The binder, an antibody Fv, covered a surface made of strands, loops and one face of a helical stretch, where hydrophobic side chains lay among charged ones. That surface belonged to a bacterial MqsA family antitoxin from a type II toxin-antitoxin system.

Target sequence: MKCVICKQGQTHSGMTSVILERGKTTVVIKDVPAEVCENCGEYYLSEEVTEKVQELAEQAVRHGVEIEVLRYAA

Starting design: VH: EVQLVQSGAEVKKPGASVKVSCKASGYYIYLSPTHWVRQAPGQGLEWIGGILARSDRTIYRRKFQGRVTMTADTSTSTVYMELSSLRSEDTAVYYCARQHLFHLDYWGQGTLVTVSS VL: DVQVTQSPSSLSASVGDRVTITCRSSQSLLLDDGKNGLSWYLHKPGKAPQLLIYEASGRASGVPDRFSGSGSGTDFTLTISSLQPEDFATYYCMQDYTSEDTFGQGTKVEIK

Folding the sequences together gives this model.
């Protein structure tokens, strides 16, 4: 599909790392399935993947550490 | 539940600016782009632009370039659209919408902006 | 600029009718991966628009089976196999193939 933000490249199925901050915790989620733009590198998640990423991030915040690294499929 | 709740109706004079807010719940605006679409009275839907909060990257329809600014505050889960140099033709209902993959699956309730003397 | 034009501009129909709306693009919306940058939305006055069809033929979550999309390239069709009372609305196609998204002018479906 055509990249929504750069509008110049196409996206392809691939893997990306999602890095986000929640409270005092930085959460890194590796090997997340995504559509990735060939031109600008931006990623786009499906609804199912987005929900799981959010669940993993909320769980990581509850651990109370400064940084937590997870794999999507773990 | 995914939900987008927009700020209330605005009445503005020509030449003023308006800033409409869109508060998201049930998802992180960091993960999904937000788009703005409007409908003027008696007209169809018109796409204005979009923002991806995680990179603060925006794309605007050419006719709005220079008059529209979209911003996001991930800490409050809120996206903003500001339209400046308002004209009577900018009278419309303004909608925010979440992008899921490449389409707009959840929409806010709309914000009526009226531009009149 | 890509232009998308819907036909008809309005139509009258009865509950149970089969309804067909077309969307024609001034250039091909077919991407290299075989998908089309075209979607269909339903809009009722005073309500938010609702996604029906994405990528020309994919049915959005929660959208009834009576809605289907077809077509590729420049010619696209939305079909409602058996019109229901809640389906009287204005329908829009949207292309996202270019740097600017563009909606069709809309098709108003009214009670006969």
């Amino acid at each position: 599909m055509k990249c929504v933000i750069c509008k110049q490249g196409q996206t392809h199925s691939g893997m990306t790392s999602v890095i986000l901050e929640r409270g005092k915790t930085t959460v890194v989620i590796k090997d997340v399935p995504a559509e990735v733009c060939e031109n600008c590198g931006e990623y786009y998640l499906s609804e199912e993947v987005t929900e799981k990423v959010q669940e993993l991030a909320e769980q990581a915040v509850r651990h109370g550490v400064e940084i937590e690294v997870l794999r999507y499929a773990a | 539940e995914v939900q987008l709740v927009q700020s209330g109706a605005e009445v503005k004079k020509p030449g003023a600016s308006v800033k409409v807010s869109c508060k998201a719940s049930g998802y992180y605006i960091y993960l999904s782009p937000t788009h703005w679409v409007r409908q003027a009275p008696g007209q169809g839907l018109e796409w204005i632009g979009g923002i991806l909060a995680r990179s603060d990257r925006t794309i605007y329809r050419r006719k709005f370039q220079g008059r529209v600014t979209m911003t996001a505050d991930t800490s409050t889960s809120t996206v903003y659209m500001e339209l400046s140099s308002l004209r009577s033709e900018d009278t419309a209902v303004y909608y925010c919408a979440r992008q899921h993959l490449f389409h707009l699956d959840y929409w806010g309730q709309g914000t009526l902006v009226t531009v009149s003397s | 600029d890509v232009q998308v034009t819907q036909s008809p501009s309005s139509l009258s129909a009865s509950v149970g009718d089969r309804v067909t709306i077309t969307c024609r693009s001034s250039q091909s919306l077919l991407l290299d991966d075989g998908k089309n940058g075209l979607s269909w939305y339903l809009h009722k006055p005073g309500k938010a628009p609702q996604l029906l069809i994405y990528e020309a033929s994919g049915r959005a979550s929660g959208v009834p089976d009576r809605f289907s999309g077809s077509g590729s390239g420049t010619d696209f069709t939305l079909t409602i196999s058996s019109l229901q009372p809640e389906d009287f609305a204005t329908y829009y196609c949207m292309q996202d193939y270019t740097s600017e998204d563009t909606f069709g002018q809309g098709t108003k479906v009214e009670i006969k």

Every structure and binding outcome here was predicted, not measured. Binder residues are marked HC (heavy chain) or LC (light chain), and unmarked residues are the target's. Numbering is sequential along each chain and follows no antibody scheme. Each step was made on the best design so far, the incumbent, and judged against it.

## Step 1: LC D32S

Once LC D32S was in CDR-L1, predicted affinity was lower. The aspartate had only grazed Q10, whereas serine hydrogen-bonded to it. Elsewhere HC L31 lost its packing against V53, but the local contacts did not explain the decline.

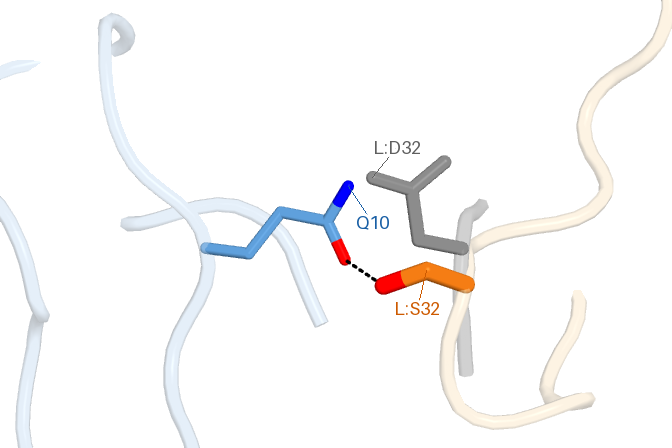
LC D32S beside Q10, with the old side chain gray, the new one orange and the target blue. In every panel, a dashed line is a polar contact in that particular model; only those that persist from model to model count as bonds in the text.

## Step 2: LC N36D

The predicted effect of LC N36D was neutral. This CDR-L1 asparagine had no lasting contact with the target, and aspartate merely brushed M1, so the added charge probably had little to act on.

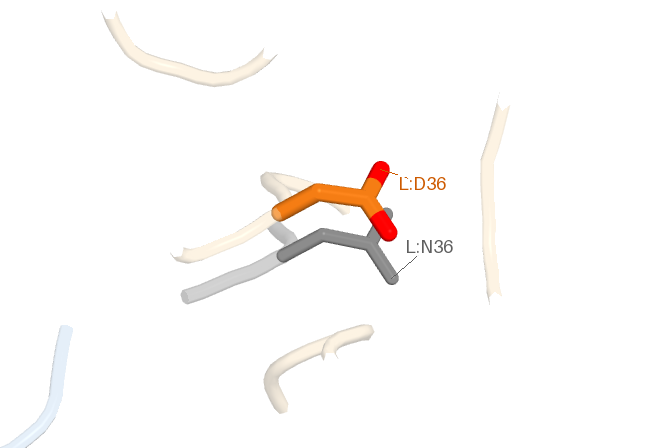
LC N36D, with no target residue near enough to draw.

## Step 3: LC unchanged, HC L52Y

With HC L52Y in CDR-H2, modelled binding went down. Leucine had rested against I5 and E42, and tyrosine kept only I5. The binder shifted, gaining hydrogen bonds along E21 to G23 but losing others from HC Y28 and HC Y30. The ring may have been too bulky for the original fit.

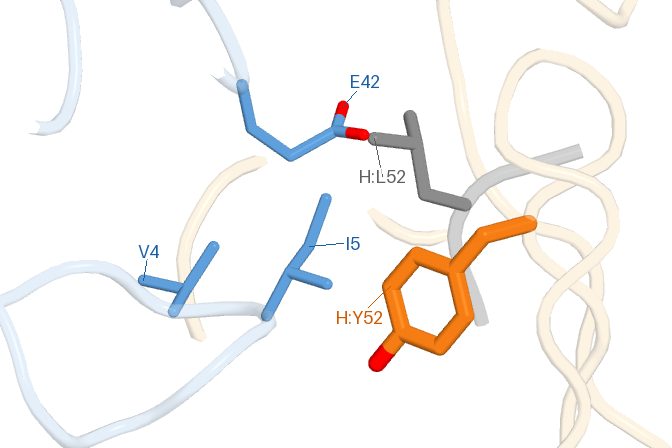
HC L52Y with V4, I5 and E42.

## Step 4: HC I59Y

Introduced into the incumbent, HC I59Y produced no net change in predicted binding. Both side chains lay against K7, suggesting that this CDR-H2 site accepted either a branched or an aromatic surface.

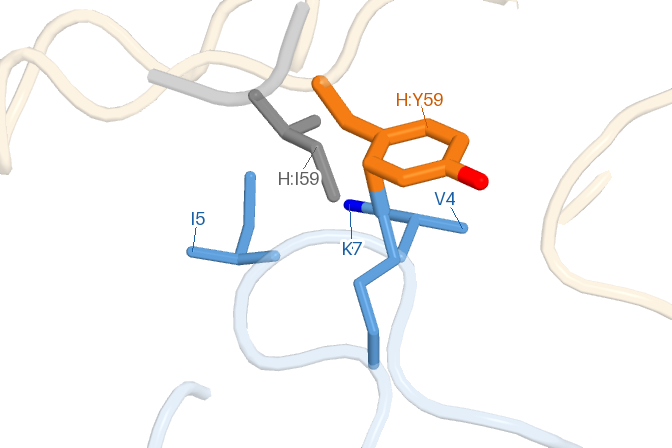
HC I59Y with V4, I5 and K7.

## Step 5: HC Y30S

Once HC Y30S was in CDR-H1, expected affinity was higher, and the substitution was carried forward. Serine kept the hydrogen bond to the I19 backbone but gave up tyrosine's packing against L20. The pose shifted: the HC Y27 backbone bonded to R22, and framework HC T74 to E21. HC Y28 gained contact with E21 but lost its bond to R22, and HC L31 left T50 and V53. The smaller residue may have let the binder settle better along the strand.

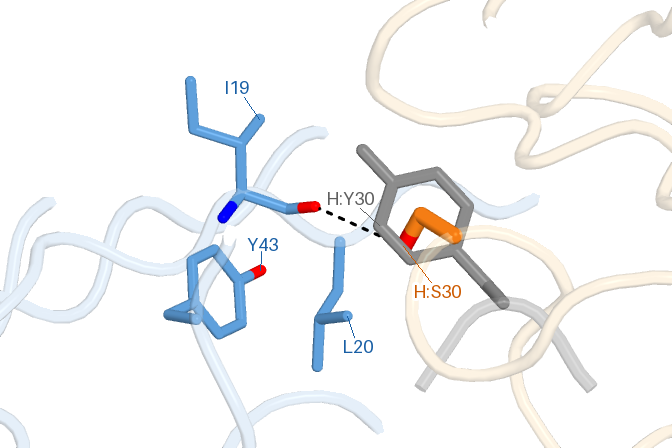
HC Y30S with I19, L20 and Y43.

## Step 6: HC Y27R/LC D96G

The computed effect of HC Y27R/LC D96G was a large improvement, and both joined the incumbent. In CDR-H1, arginine lay against T50 and Q54 instead of bonding to R22 through its backbone. In CDR-L3, glycine made a backbone hydrogen bond to K7, which aspartate had scarcely reached.

HC Q99 gained a bond to the V4 backbone, HC H100 bonded to Y44 and HC P33 met I5, while HC S30 let go of I19. Glycine may have allowed a closer approach, but this step alone could not divide the credit.

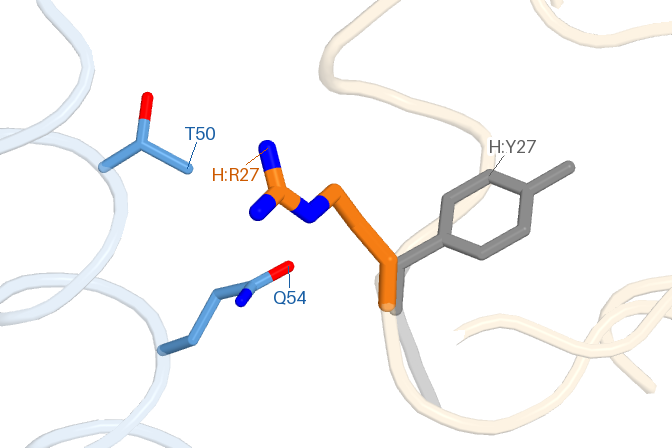
HC Y27R with T50 and Q54.

## Step 7: HC R54K

With HC R54K in CDR-H2, predicted binding fell sharply. Lysine retained the salt bridge to E42, the hydrogen bond to the Y43 backbone and the packing against Y43, so the contacts left the loss unexplained. Arginine's flat, multi-donor guanidinium group possibly served both partners better.

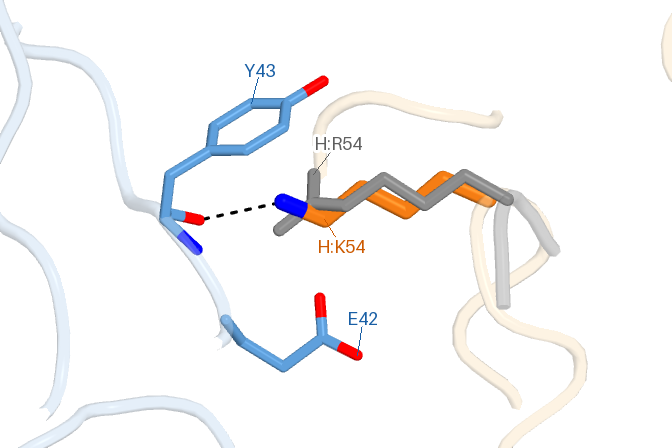
HC R54K with E42 and Y43.

## Step 8: LC D101Y

Placed in CDR-L3, LC D101Y produced no net change in modelled binding. A salt bridge to K7 became a hydrogen bond, so the negative charge appeared dispensable.

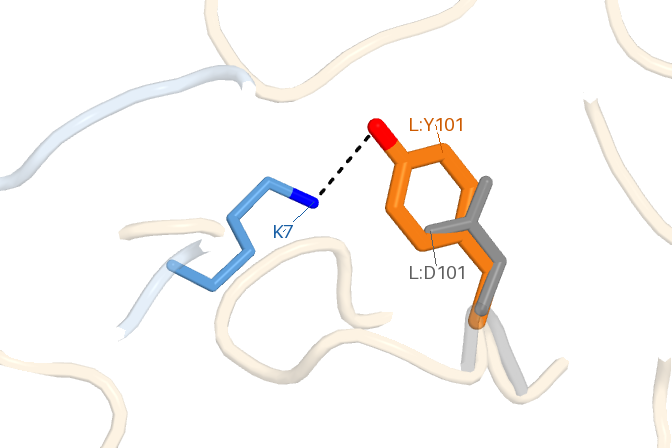
LC D101Y with K7.

## Step 9: HC L101Y

Once HC L101Y was in CDR-H3, predicted affinity was essentially unchanged. Packing moved from Y44 to M1 and V4, perhaps an even trade. The hydrogen bond to Y44, made by the binder's backbone, survived.

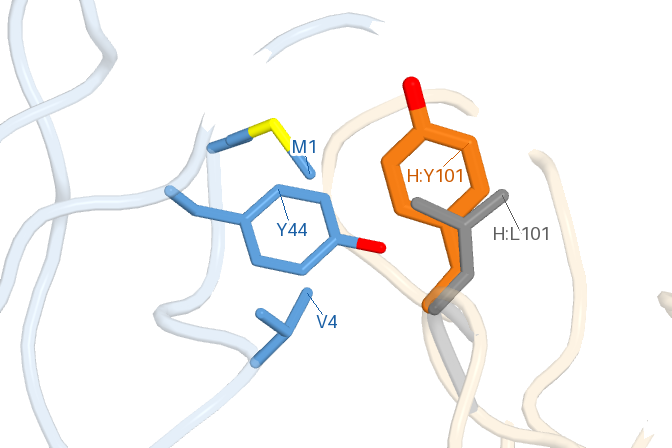
HC L101Y with M1, V4 and Y44.

## Step 10: LC D32S

Judged against the current incumbent, the predicted effect of LC D32S was neutral. Here aspartate hydrogen-bonded to Q10, and serine only skimmed M1, K2 and Q10. Taken with step 1, this suggested that a bond to Q10 counted for little and that the substitution's effect depended on the background.

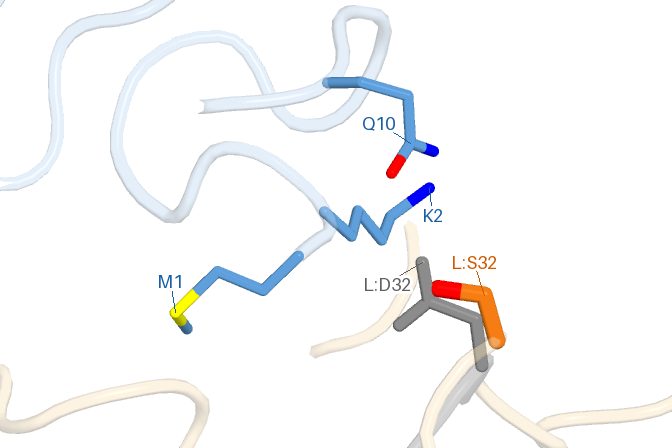
LC D32S with M1, K2 and Q10.

## Step 11: HC L52S

With HC L52S, computed binding dropped steeply. Serine hydrogen-bonded to E42 but lost leucine's packing against I5 and E42. The binder moved, gaining some packing elsewhere while breaking the framework bonds from HC T74 to E21 and HC S75 to G23. As tyrosine had also lost, a medium-sized hydrophobic residue seemed to fit best.

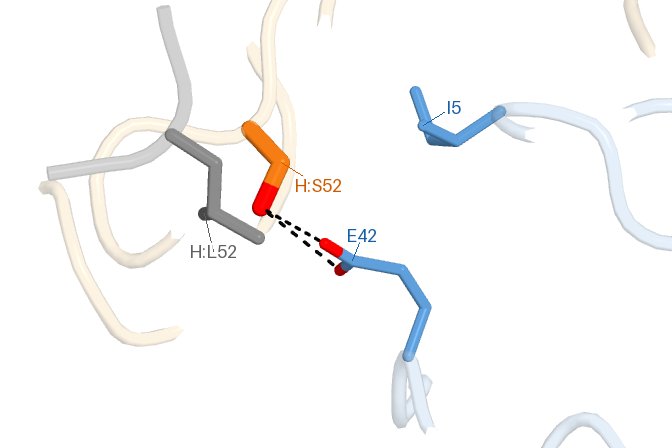
HC L52S with I5 and E42.

## Step 12: HC H100N/LC D32S

Introduced together, HC H100N/LC D32S produced a large loss in predicted binding. In CDR-H3, asparagine exchanged histidine's bond to Y44 for packing against E47 and a bond to its backbone. LC S32 lost touch with Q10, and the backbone bonds from HC L101 to Y44 and LC Y97 to K2 disappeared. LC D32S alone had been neutral on this incumbent, making HC H100N the likelier cause.

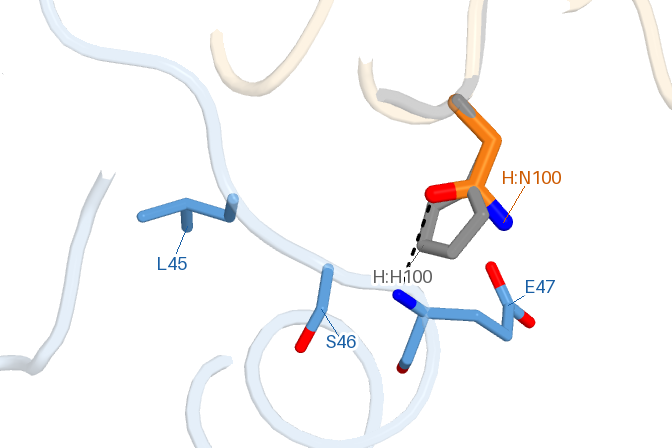
HC H100N with L45, S46 and E47, the old binder overlaid on the new pose.

## Step 13: HC Q99E

Once HC Q99E was in CDR-H3, expected affinity was far lower. Glutamine had hydrogen-bonded to the V4 backbone, whereas glutamate hardly reached V4, plausibly because a carboxylate cannot donate to a carbonyl. HC H100 and HC L101 also came off Y44, and a new salt bridge from HC R98 to E47 did not compensate.

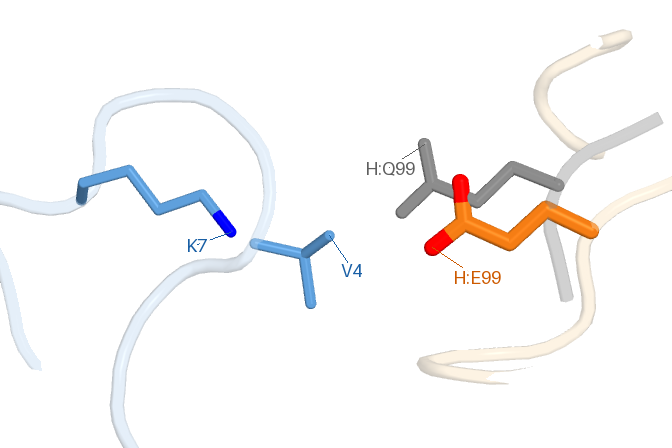
HC Q99E with V4 and K7.

## Step 14: HC R27L/HC Y28N

The predicted effect of HC R27L/HC Y28N in CDR-H1 was a large reduction in binding. HC R27 had touched T50 and Q54, while HC Y28 had spanned strand residues L20 to R22 and helix residues Q54, A57 and E58. The variant could not be placed reliably, so its contacts were unknown. Losing the ring was a plausible cause, though neither substitution was tested alone.

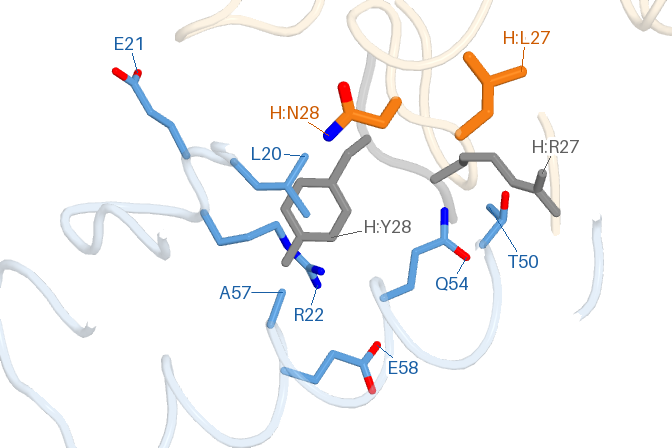
HC R27L/HC Y28N with L20, E21, R22, T50, Q54, A57 and E58.

## Step 15: HC H100Q

With HC H100Q, modelled binding went far down. Glutamine left Y44 to bond to the L45 backbone and lie against E47. The bonds from HC Q99 to V4 and HC L101 to Y44 went too. Both amides tried here lost Y44, suggesting that histidine's ring held CDR-H3 in position.

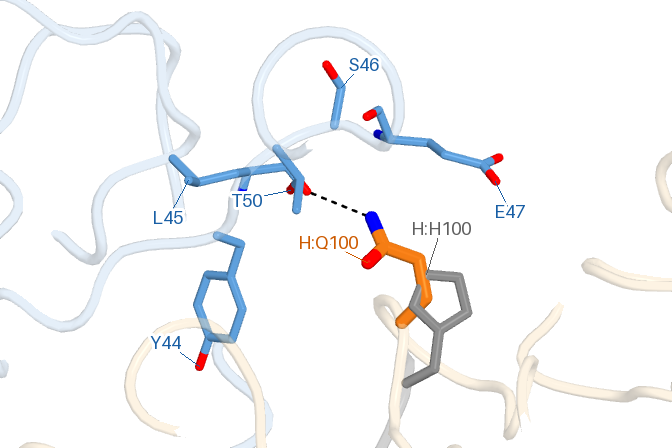
HC H100Q with Y44, L45, S46, E47 and T50.

## Step 16: LC D101S

Introduced into the incumbent, LC D101S left predicted binding about level. The salt bridge to K7 dwindled to a glancing contact, while HC R27 gained one with E51. As with tyrosine here, removing the charge seemed to cost little.

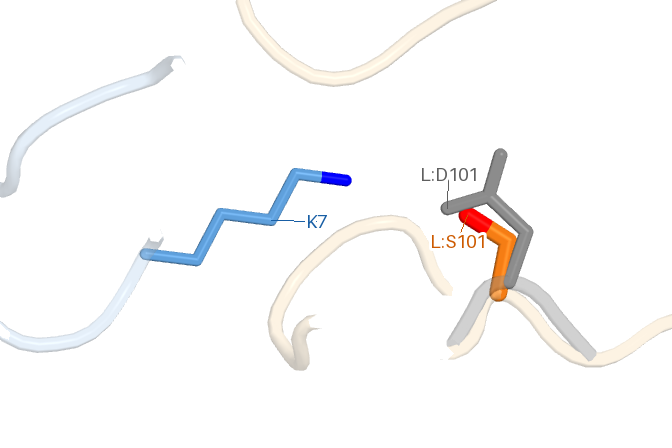
LC D101S with K7.

## Step 17: HC R27Y

Once HC R27Y was in the sequence, predicted affinity was higher, and this design became the incumbent. Tyrosine gave up arginine's packing against T50 and Q54 and recovered the backbone bond to R22, while HC L31 gained contact with Y43. CDR-H1 may have sat better against the strand. The design now differed from that of step 5 only by LC D96G, which therefore accounted for the gain in step 6.

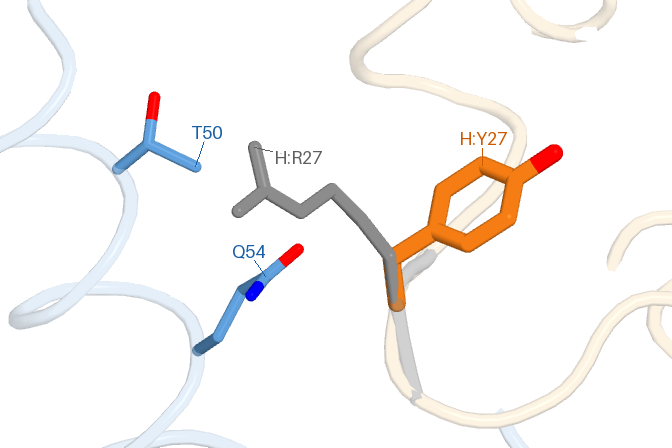
HC R27Y with T50 and Q54.

## Step 18: HC Y28E

The computed effect of HC Y28E was a large reduction in binding. Glutamate kept L20 and Q54 and formed a salt bridge with R22, but lost tyrosine's contacts with E21, A57 and E58. The bonds from HC Y27 to R22 and HC T74 to E21 also broke. One charge pair apparently could not replace a broad ring, and nearby E21 and E58 may have repelled the acid.

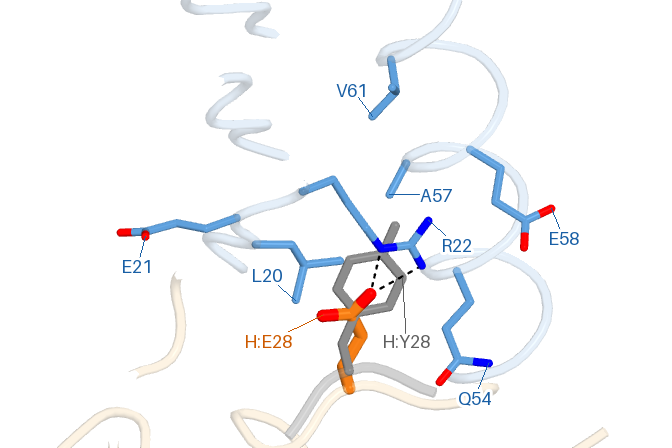
HC Y28E with L20, E21, R22, Q54, A57, E58 and V61.

## The best design and what the predictions favored

The best design came from step 17. It carried HC Y30S/LC D96G relative to the start and was predicted to bind far better.

Final design: VH: EVQLVQSGAEVKKPGASVKVSCKASGYYISLSPTHWVRQAPGQGLEWIGGILARSDRTIYRRKFQGRVTMTADTSTSTVYMELSSLRSEDTAVYYCARQHLFHLDYWGQGTLVTVSS VL: DVQVTQSPSSLSASVGDRVTITCRSSQSLLLDDGKNGLSWYLHKPGKAPQLLIYEASGRASGVPDRFSGSGSGTDFTLTISSLQPEDFATYYCMQGYTSEDTFGQGTKVEIK

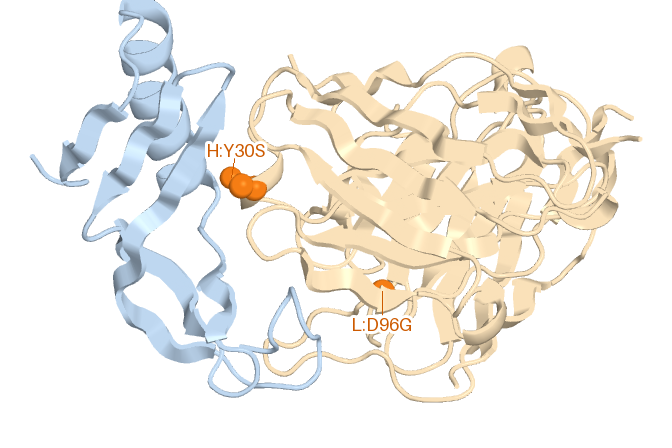
The final complex, with the target pale blue, the binder pale orange and side chains that differ from the start as orange spheres.

The predictions favored an interface carried mainly by the heavy chain. In CDR-H1, that meant tyrosine at HC 28 spanning strand and helix, tyrosine over arginine at HC 27, and a small serine at HC 30 beside I19. In CDR-H2, it meant leucine at HC 52 against I5 and E42, and arginine at HC 54 against E42 and Y43. CDR-H3 did best with glutamine at HC 99 bonding to the V4 backbone and histidine at HC 100 bonding to Y44. On the light chain, the favored change was glycine at LC 96, whose backbone bonded to K7.

HC 59, HC 101, LC 36 and LC 101 tolerated the substitutions tried, while serine at LC 32 was neutral at best. The predictions argued against glutamate at HC 28 or HC 99, a much larger or smaller residue at HC 52, lysine at HC 54, and amides at HC 100.